Antibody side chains at the surface of PDCD5

The target is the DNA-binding TFAR19-related protein (PDCD5, TFAR19) from the TACK group: MSYPNSDDENNISQEKNSELKAQKEQMLKQLLSPDARSRLNNIRMVKPDLANLVETYLVNLAAQGKMSGQISDEQLKQILLSIQQPKRDFKINRV

The starting antibody Fv, numbered sequentially along each chain, was: VH: DVQLKQSGPGLVQPSQSLSITCTVSGFSLTDYDVHWVRQSPGKGLEWLGVIFDNGKTKYNAAFISRLTISKDNSKSQVFFKMNSLQANDTGIYYCGRDNEFNQLAYWGQGTSVTVSS VL: DIQMTQTTSSLSASLGDRVTISCRASQDVLDVLNWYQQKPDGTVKLLIYYAKYLQSGVPSRFSGSGSGTDYSLTISNLEQEDIATYFCQQTLKYPFTFGGGTKLEIK

Predicted structure:
């Protein structure tokens, strides 16, 4: 019935999560314009799962070399609309 | 009602070429990327390559010397061609549509390929 | 290339059980990881994308978790239709690589 949950794994996971968050935040600082970063930070306060989804998407695009330049606030708004209403993709400039 | 329908030969002689056509409906090839994946008894699932909405391609380095992916946007068709097949290329070949999050939400039915020796 | 490892190649469980399938990456994949279900007839279905987000139409008894190099798929309240092979896939870096699969059987 019950599955094992380990508090010892929780401590190790906290250290790994802190390093991963620092890497992710450094990448996002480079990927987002100041206005876009501010919007995403505000979204994180209210809808953290949505913010995390967008952040993971942006990190993925950057890691594959699919981005040129920073994401503007307008581009971020279009990404948010696309994610919440799944339909035709929102295109970001590809290299 | 997104669909990907695959056609092509099921039995191939050694050293021959494999050609599969993936015919898509419910979406435009100018809006979505199409990936190719195979499944073999020895190596499980392997990603082979992608053709992007703009027509550019990227291939798995292990297959780049013998794999060509192309498409005809007006016919809604993606073409897969792999040369110099050997017995270990036996498997099931799939096309799939990328759903913006680099995942294959829609798969073709698969093309079973046997390379007889 | 990023190697994806599913150390459990086959698993038996009872109806109603909670089952967890593990996936380990050879390097950090930043949650850019999908889970797929392949039925015995060969049809493949996306279950989870970006480690934890449920694909539309997938029952809520499926969930994903993990971070860094260690990820899991959990099926709560196992049903007969869940007989399948489950694959993880990273899509952070080319080539996009899959785990070896975990075949789930109902005993």
């Amino acid at each position: 019935m019950s599955y094992p949950n380990s508090d010892d794994e929780n401590n190790i996971s906290q250290e790994k999560n802190s390093e991963l968050k620092a890497q992710k935040e450094q990448m996002l600082k480079q990927l987002l314009s100041p206005d876009a970063r501010s919007r995403l930070n505000n979204i994180r306060m209210v809808k953290p799962d949505l913010a995390n989804l967008v952040e993971t998407y942006l990190v993925n695009l950057a890691a594959q070399g699919k981005m040129s330049g920073q994401i503007s606030d307008e581009q971020l708004k279009q990404i948010l609309l696309s994610i919440q209403q799944p339909k035709r993709d929102f295109k970001i400039n590809r290299v | 009602d997104v669909q990907l329908k695959q056609s092509g030969p099921g039995l191939v002689q050694p050293s021959q070429s494999l050609s599969i056509t993936c015919t898509v409906s419910g979406f435009s090839l100018t809006d979505y990327d199409v990936h190719w994946v195979r499944q073999s008894p020895g190596k499980g699932l392997e990603w082979l390559g992608v053709i992007f909405d703009n027509g550019k391609t990227k291939y798995n380095a292990a297959f780049i010397s013998r794999l060509t992916i192309s498409k005809d946007n007006s016919k809604s068709q993606v073409f897969f061609k792999m040369n110099s097949l050997q017995a270990n290329d036996t498997g099931i070949y799939y096309c799939g549509r990328d759903n913006e999050f680099n995942q294959l939400a829609y798969w073709g039915q698969g093309t079973s390929v046997t390379v007889s020796s | 290339d990023i190697q994806m490892t599913q150390t459990t190649s086959s698993l038996s469980a009872s109806l109603g059980d909670r089952v967890t399938i593990s996936c380990r990456a050879s390097q950090d994949v930043l949650d850019v990881l999908n889970w797929y279900q392949q039925k015995p007839d060969g049809t493949v279905k996306l279950l989870i994308y970006y480690a934890k987000y449920l694909q539309s139409g997938v029952p809520s008894r499926f969930s994903g978790s993990g971070s860094g190099t260690d990820y899991s798929l959990t099926i709560s309240n196992l049903e007969q239709e869940d007989i399948a092979t489950y694959f993880c896939q990273q899509t952070l870096k080319y080539p996009f690589t899959f785990g070896g699969g975990t075949k789930l059987e109902i005993k």

All structures and binding outcomes here are computed predictions, and none was checked by experiment.

The first round tried light p.Leu30Tyr/p.Tyr94Gln, which the calculation strongly disfavored. Leu30, in CDR-L1, had rested against target Val59, and Tyr94, in CDR-L3, against target Gln64. The variant could not be placed reliably on the target. Crowding from the larger ring at 30 or the loss of the ring at 94 could explain this, and the starting antibody remained the working design.

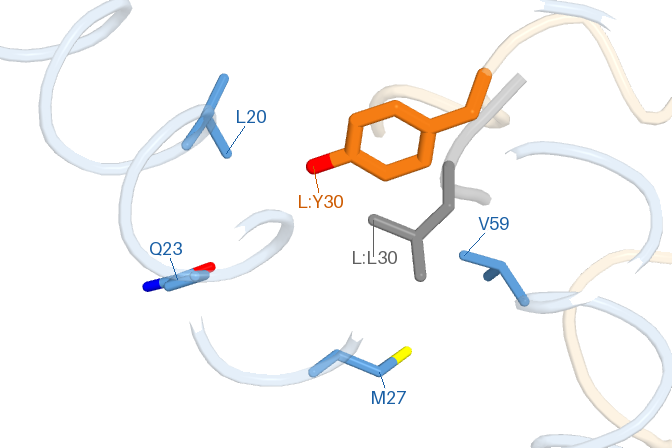
Light p.Leu30Tyr near target Leu20, Gln23, Met27 and Val59, with the old side chain gray, the new one orange and target residues blue. Each close-up shows one of several predicted models, with close polar atoms joined by dashes; some don't hold up in repeat predictions, and the text doesn't count them.

Next came heavy p.Asp53Tyr/light p.Leu92Ile, and the modelled interaction got much weaker. Heavy Asp53, in CDR-H2, had formed salt bridges with target Lys91 and Arg94, which a neutral tyrosine cannot do. Light Leu92, in CDR-L3, had lain against target Ala63, and isoleucine branches closer to the backbone. With no dependable complex to inspect, the lost charge is only a plausible cause.

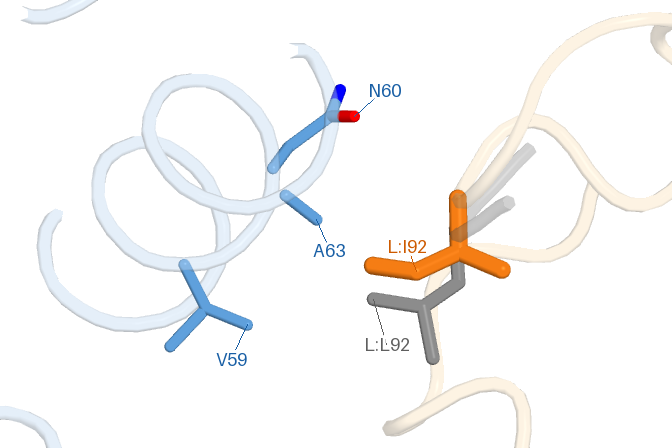
Light p.Leu92Ile beside target Val59, Asn60 and Ala63.

Heavy p.Asp31Arg/light p.Tyr53Asp was heavily disfavored by the calculation. Heavy Asp31, in CDR-H1, had only grazed target Lys91. Light Tyr53, in CDR-L2, had done much more, hydrogen bonding to target Asn52 and the backbone of Asp49 and Leu53 while leaning on Leu53 itself. No clear binding mode emerged. Both swaps risked putting like charges together, arginine near target Lys91 and aspartate near target Asp49.

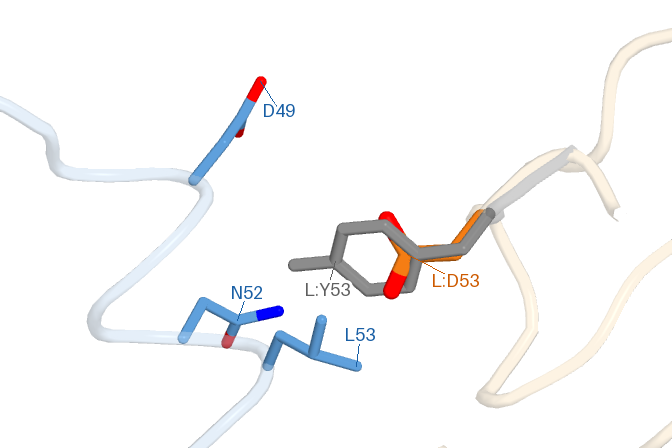
Light p.Tyr53Asp, laid onto the earlier design's pose, with target Asp49, Asn52 and Leu53.

With light p.Tyr53Phe alone, the modelled interaction weakened sharply. Phenylalanine retains the ring that lay on target Leu53 and lacks only the hydroxyl, yet the antibody no longer found a convincing position. This suggests that the hydroxyl's hydrogen bonding around target Asp49, Asn52 and Leu53 was essential to the predicted fit.

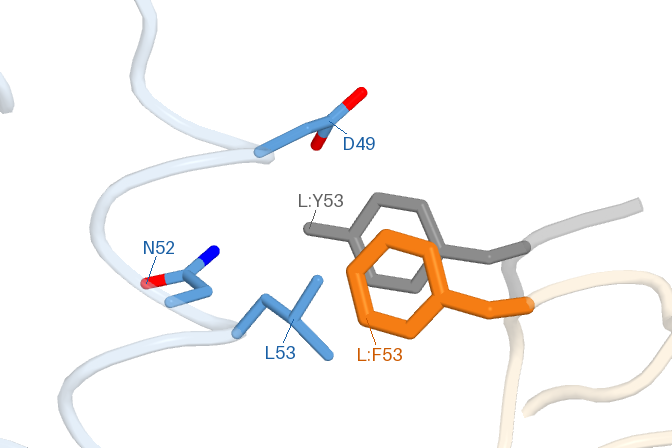
Light p.Tyr53Phe next to target Asp49, Asn52 and Leu53.

The following round combined heavy p.Asp31His/light p.Tyr50Ser, and the calculation went strongly against it. Light Tyr50, also in CDR-L2, had covered target Leu53, Thr56 and Tyr57 and hydrogen bonded to Asn60. Serine has a hydroxyl but neither the reach nor the broad face to do this. The complex became uncertain, probably more through that loss than through the change at the lightly engaged heavy Asp31, though the two were not separated.

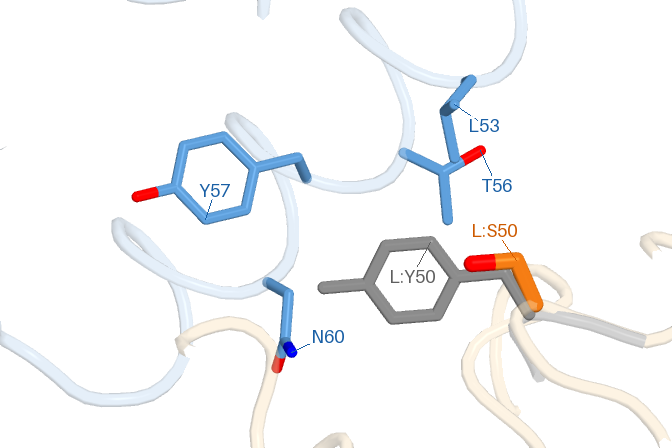
Light p.Tyr50Ser, laid onto the earlier design's pose, with target Leu53, Thr56, Tyr57 and Asn60.

Light p.Tyr50Val/p.Tyr53Arg made the modelled interaction far weaker and left the docking unresolved. Both CDR-L2 tyrosines had flanked target Leu53. Valine is nonpolar but short, with no side-chain hydrogen bond to offer target Asn60. Arginine might in principle pair with target Asp49, but it is a flexible substitute for a ring holding a hydroxyl in place.

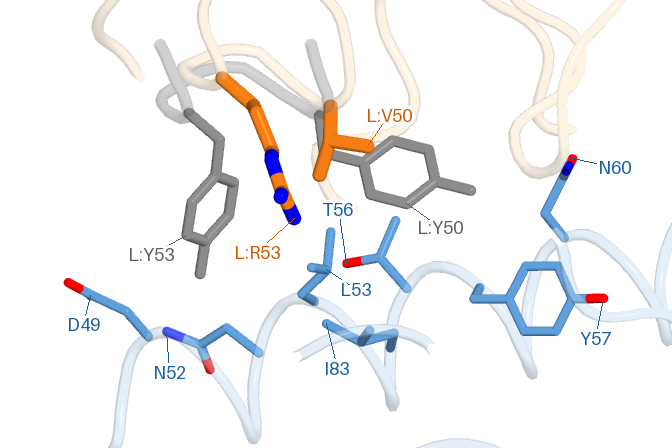
Light p.Tyr50Val/p.Tyr53Arg among target Asp49, Asn52, Leu53, Thr56, Tyr57 and Asn60.

For heavy p.Glu100Ser/light p.Tyr53Phe, the computed result was again strongly unfavorable, with no trustworthy complex. Heavy Glu100, in CDR-H3, had hydrogen bonded to target Ser82, which a shorter serine might not reach. Since the light swap had been very damaging alone, this round showed only that serine did not rescue it.

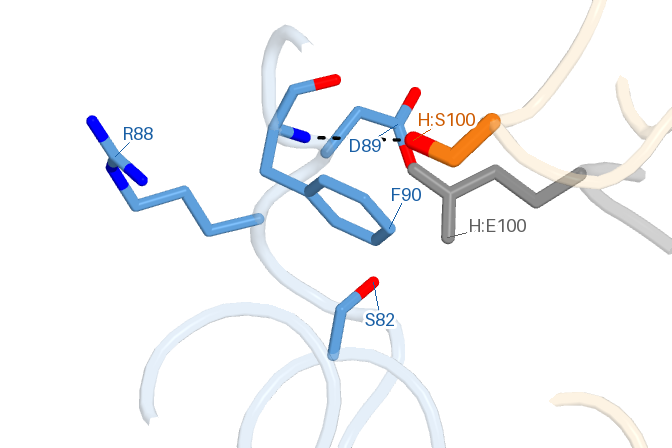
Heavy p.Glu100Ser near target Ser82, Arg88, Asp89 and Phe90.

The calculation also disfavored light p.Tyr53Asn by a wide margin, and the binding position became doubtful. Asparagine can donate and accept hydrogen bonds, but it is shorter than tyrosine and offers target Leu53 little nonpolar surface. Taken with phenylalanine, it suggests that the site needs a polar group at the right distance, with neither a ring nor polarity sufficient alone.

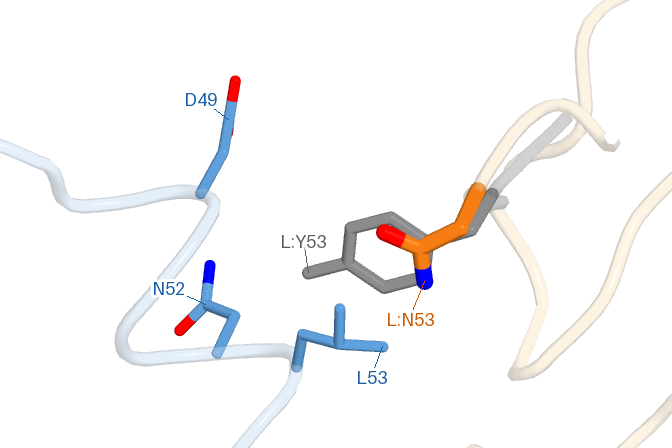
Light p.Tyr53Asn facing target Asp49, Asn52 and Leu53.

Light p.Tyr50Arg/p.Leu92Asp brought a large drop in the modelled interaction. The swaps put charges where the antibody had met uncharged surface, around target Leu53, Thr56 and Tyr57 for position 50 and at target Ala63 for position 92. No reliable arrangement was found. Burying a charge without a partner is costly, which could apply to either swap.

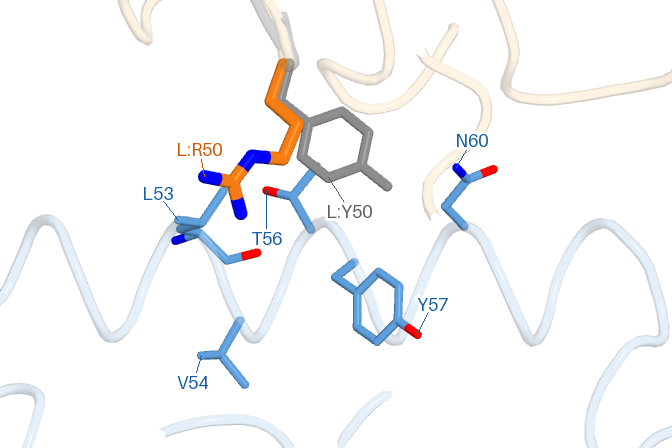
Light p.Tyr50Arg, laid onto the earlier design's pose, with target Leu53, Thr56, Tyr57 and Asn60.

Light p.Phe96Leu was favored by the calculation. Phe96, in CDR-L3, had pressed against target Gln64, whereas the smaller leucine only brushed it. Reduced contact does not itself explain the gain, although a less bulky side chain may have let its neighbors settle more comfortably. This variant became the working design.

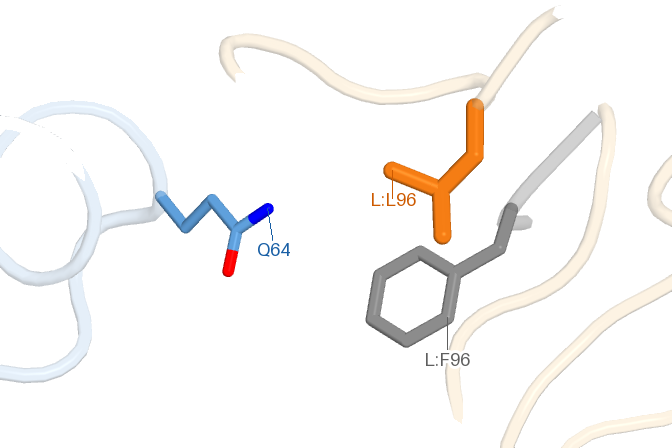
Light p.Phe96Leu beside target Gln64.

On that background, heavy p.Asp33Arg/p.Phe52Trp greatly weakened the modelled interaction. In the working design, Asp33 of CDR-H1 formed salt bridges with target Lys66, Lys91 and Arg94, and Phe52 of CDR-H2 lay against Lys66. The variant had no settled placement. Reversing the charge inside such a positive cluster is the likelier cause, but the larger tryptophan may have contributed.

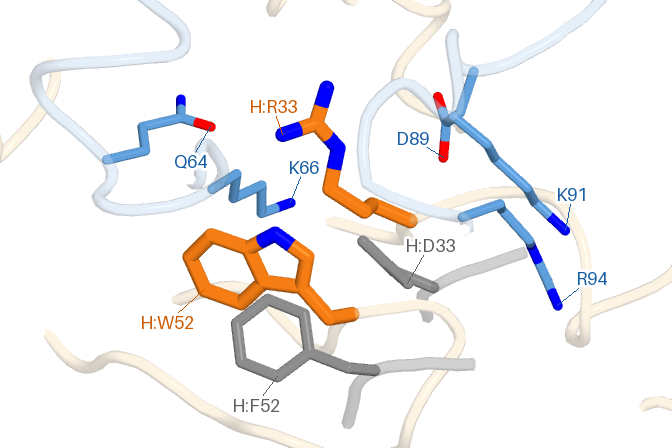
Heavy p.Asp33Arg/p.Phe52Trp near target Gln64, Lys66, Asp89, Lys91 and Arg94.

Another round tested heavy p.Asn54Asp/light p.Tyr53Met, which was strongly disfavored in the calculation and gave no credible complex. Heavy Asn54, in CDR-H2, had made only glancing contact with target Val95. Methionine could cover target Leu53 but could not reproduce the hydrogen bonding of light Tyr53. That fits the earlier results at light 53 and leaves the heavy swap's own effect unknown.

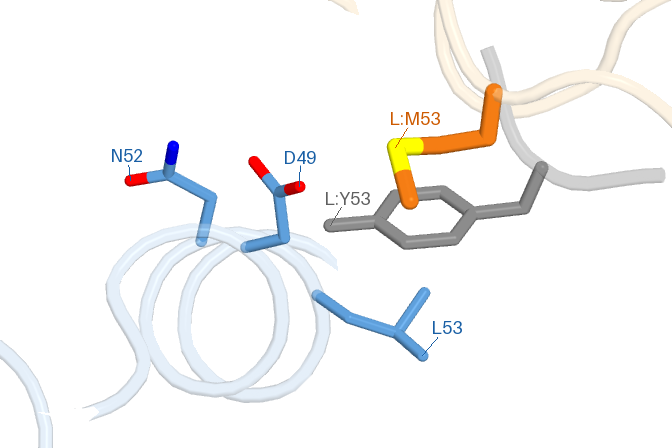
Light p.Tyr53Met with target Asp49, Asn52 and Leu53.

With heavy p.Phe52Glu/p.Phe101Leu, the modelled interaction got stronger. In CDR-H3, Leu101 kept the contacts phenylalanine had made with target Leu53, Tyr57 and Ile83, so this patch did not require an aromatic ring. Glu52 gave up close contact with target Lys66 and only skimmed Lys66 and Val95, while heavy Asp33 lost its salt bridge to target Arg94. These contacts do not account for the improvement, though extra negative charge may suit the basic surroundings. Both swaps joined the working design, with neither earning separate credit.

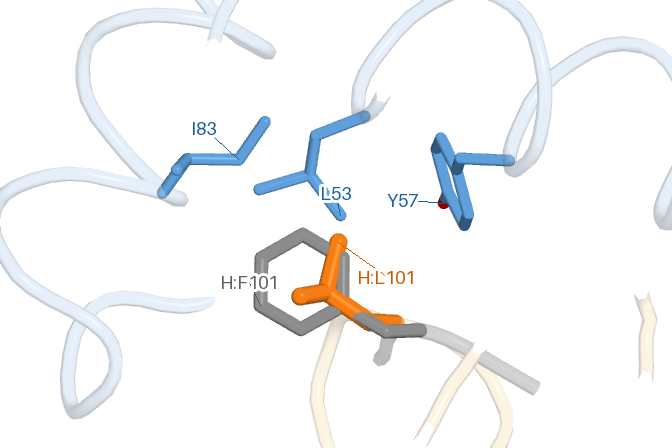
Heavy p.Phe101Leu against target Leu53, Tyr57 and Ile83.

Light p.Leu30Ile/p.Tyr94Pro was disfavored by the calculation. Ile30 lost leucine's contact with target Val59 and just reached Leu20 and Thr56. Tyr94 had been resting on target Gln64 and, in this working design, hydrogen bonding to Lys66, but proline kept only a faint touch on Gln64. Both positions loosened their hold, so either could have driven the decline.

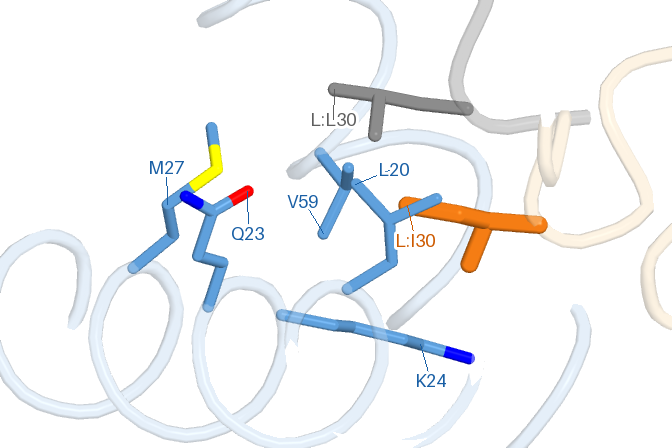
Light p.Leu30Ile near target Leu20, Gln23, Lys24, Met27 and Val59.

After heavy p.Glu52Val/light p.Leu92Thr, the modelled interaction was much weaker and the complex poorly defined. Valine removed the negative charge near target Lys66, and threonine put a shorter, more polar side chain opposite target Ala63. Every replacement of light Leu92 had now accompanied a large loss, but always with a second swap, so the case for leucine remained circumstantial.

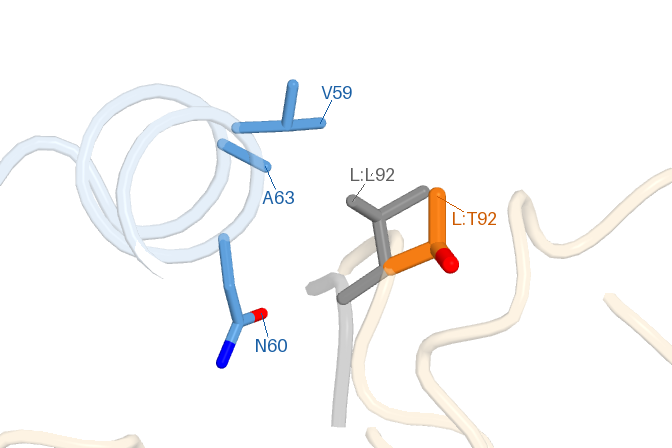
Light p.Leu92Thr beside target Val59, Asn60 and Ala63.

Heavy p.Glu100Pro left the modelled interaction essentially unchanged. In the working design, Glu100 hydrogen bonded to target Tyr57 through its backbone. Proline preserved that bond and added contact with target Asp89 and Phe90, while heavy Asp33 gained salt bridges to target Lys91 and Arg94. The glutamate side chain thus seemed dispensable, but the added contacts brought no clear benefit and the swap was not kept.

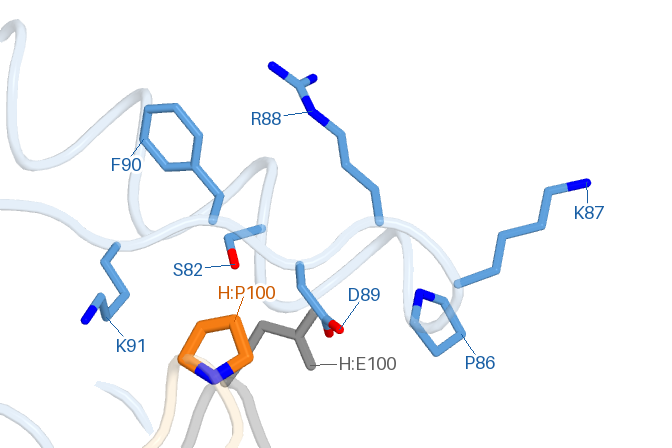
Heavy p.Glu100Pro near target Ser82, Arg88, Asp89, Phe90 and Lys91.

Heavy p.Asp31Thr/p.Gln103Gly weakened the modelled interaction. Asp31 had sat close to the like charge of target Asp89, and threonine relieved this, touching target Lys91 and bonding to it through the backbone. Position 103, in CDR-H3, had no lasting target contact before or after. However, the antibody shifted. Heavy Arg97, Asp98 and Glu100 gained polar contacts with target Asp89, Lys66 and Tyr57 respectively, but heavy Asn102 lost its hydrogen bonds to target Gln64 and Lys66, and light Tyr49 left target Leu53. Glycine may have loosened the loop, although the cause was not isolated.

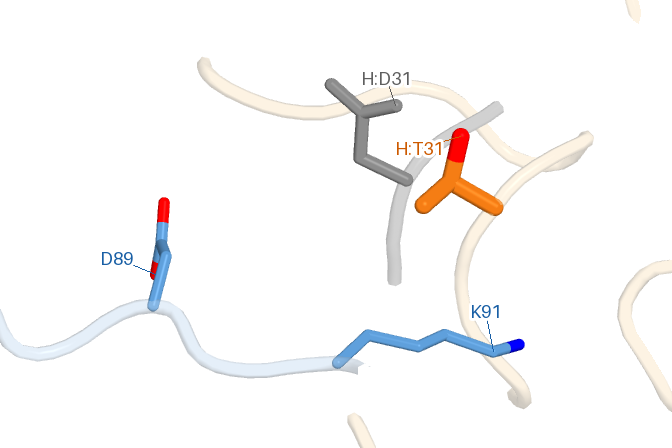
Heavy p.Asp31Thr with target Asp89 and Lys91.

The calculation favored heavy p.Asp98Tyr/p.Glu100Pro. Asp98, in CDR-H3, had no persistent target partner, whereas tyrosine lay against target Gln64 and hydrogen bonded to Asn60 and Gln64. The antibody shifted, and Pro100 nestled against target Tyr57, Asn60, Leu61 and Asn93 in place of the earlier backbone bond. Heavy Asp33 and Asp53 gained hydrogen bonds to target Asn93, and heavy Glu52 formed a salt bridge with target Arg94. The heavy Asn102 and light Tyr49 contacts were lost here too, so they were evidently not indispensable. Because proline alone had been neutral, the gain probably came from tyrosine or from the pair acting together. Both were carried forward.

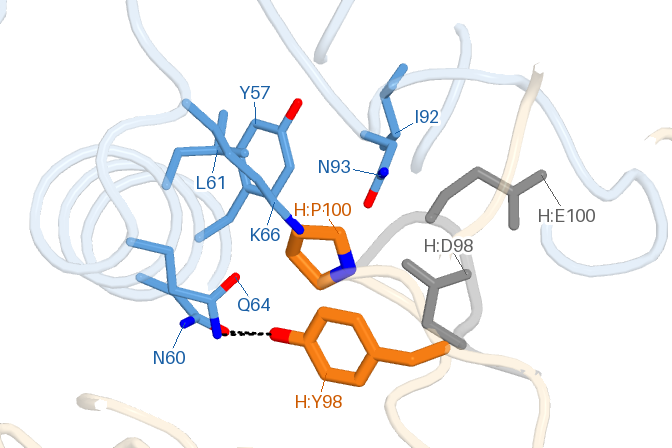
Heavy p.Asp98Tyr/p.Glu100Pro, with the old binder laid onto the new pose, among target Tyr57, Asn60, Leu61, Gln64, Lys66 and Asn93.

That working design was the best overall, with a confidently modelled interface and a predicted interaction far stronger than at the start. It carried heavy p.Phe52Glu/p.Asp98Tyr/p.Glu100Pro/p.Phe101Leu and light p.Phe96Leu.

Its sequence was: VH: DVQLKQSGPGLVQPSQSLSITCTVSGFSLTDYDVHWVRQSPGKGLEWLGVIEDNGKTKYNAAFISRLTISKDNSKSQVFFKMNSLQANDTGIYYCGRYNPLNQLAYWGQGTSVTVSS VL: DIQMTQTTSSLSASLGDRVTISCRASQDVLDVLNWYQQKPDGTVKLLIYYAKYLQSGVPSRFSGSGSGTDYSLTISNLEQEDIATYFCQQTLKYPLTFGGGTKLEIK

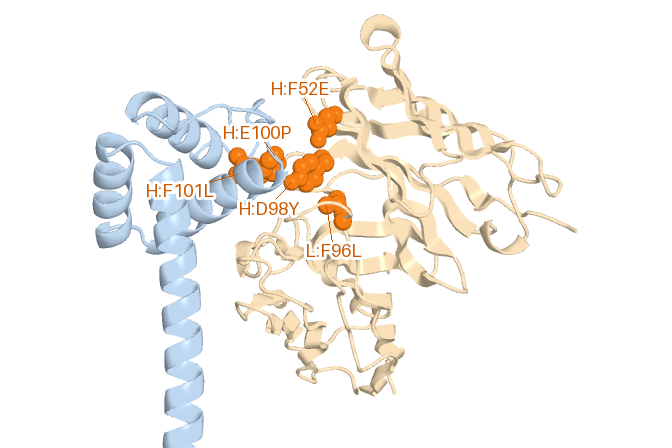
The whole final complex, with the target pale blue, the binder pale orange and side chains that differ from the start as orange spheres.

On this target, the predictions favor tyrosines along the helical surface from Asp49 to Gln64, where a ring and a hydrogen bond can work together. Light Tyr53, facing target Asp49, Asn52 and Leu53, has the clearest support. Light Tyr50 at target Asn60 and heavy Tyr98 at target Asn60 and Gln64 follow the same pattern, on evidence from paired swaps. Nonpolar side chains fill in around them: heavy Pro100 and Leu101 by target Tyr57, Leu61 and Ile83, and light Leu30, Val32 and Leu92 by target Val59, Asn60 and Ala63. At light 96, leucine is preferred to phenylalanine.

For the target's loops, the predictions favor acidic residues at heavy 33, 52 and 53, facing Lys66, Asn93 and Arg94. Heavy Arg97 and light Lys52 complement target Asp89 and Asp49. The changes to avoid are replacing either CDR-L2 tyrosine and, less certainly, stripping or reversing the negative charge opposite the basic loops, placing charges against uncharged helical surface, or disturbing light Leu30, Leu92 and Tyr94.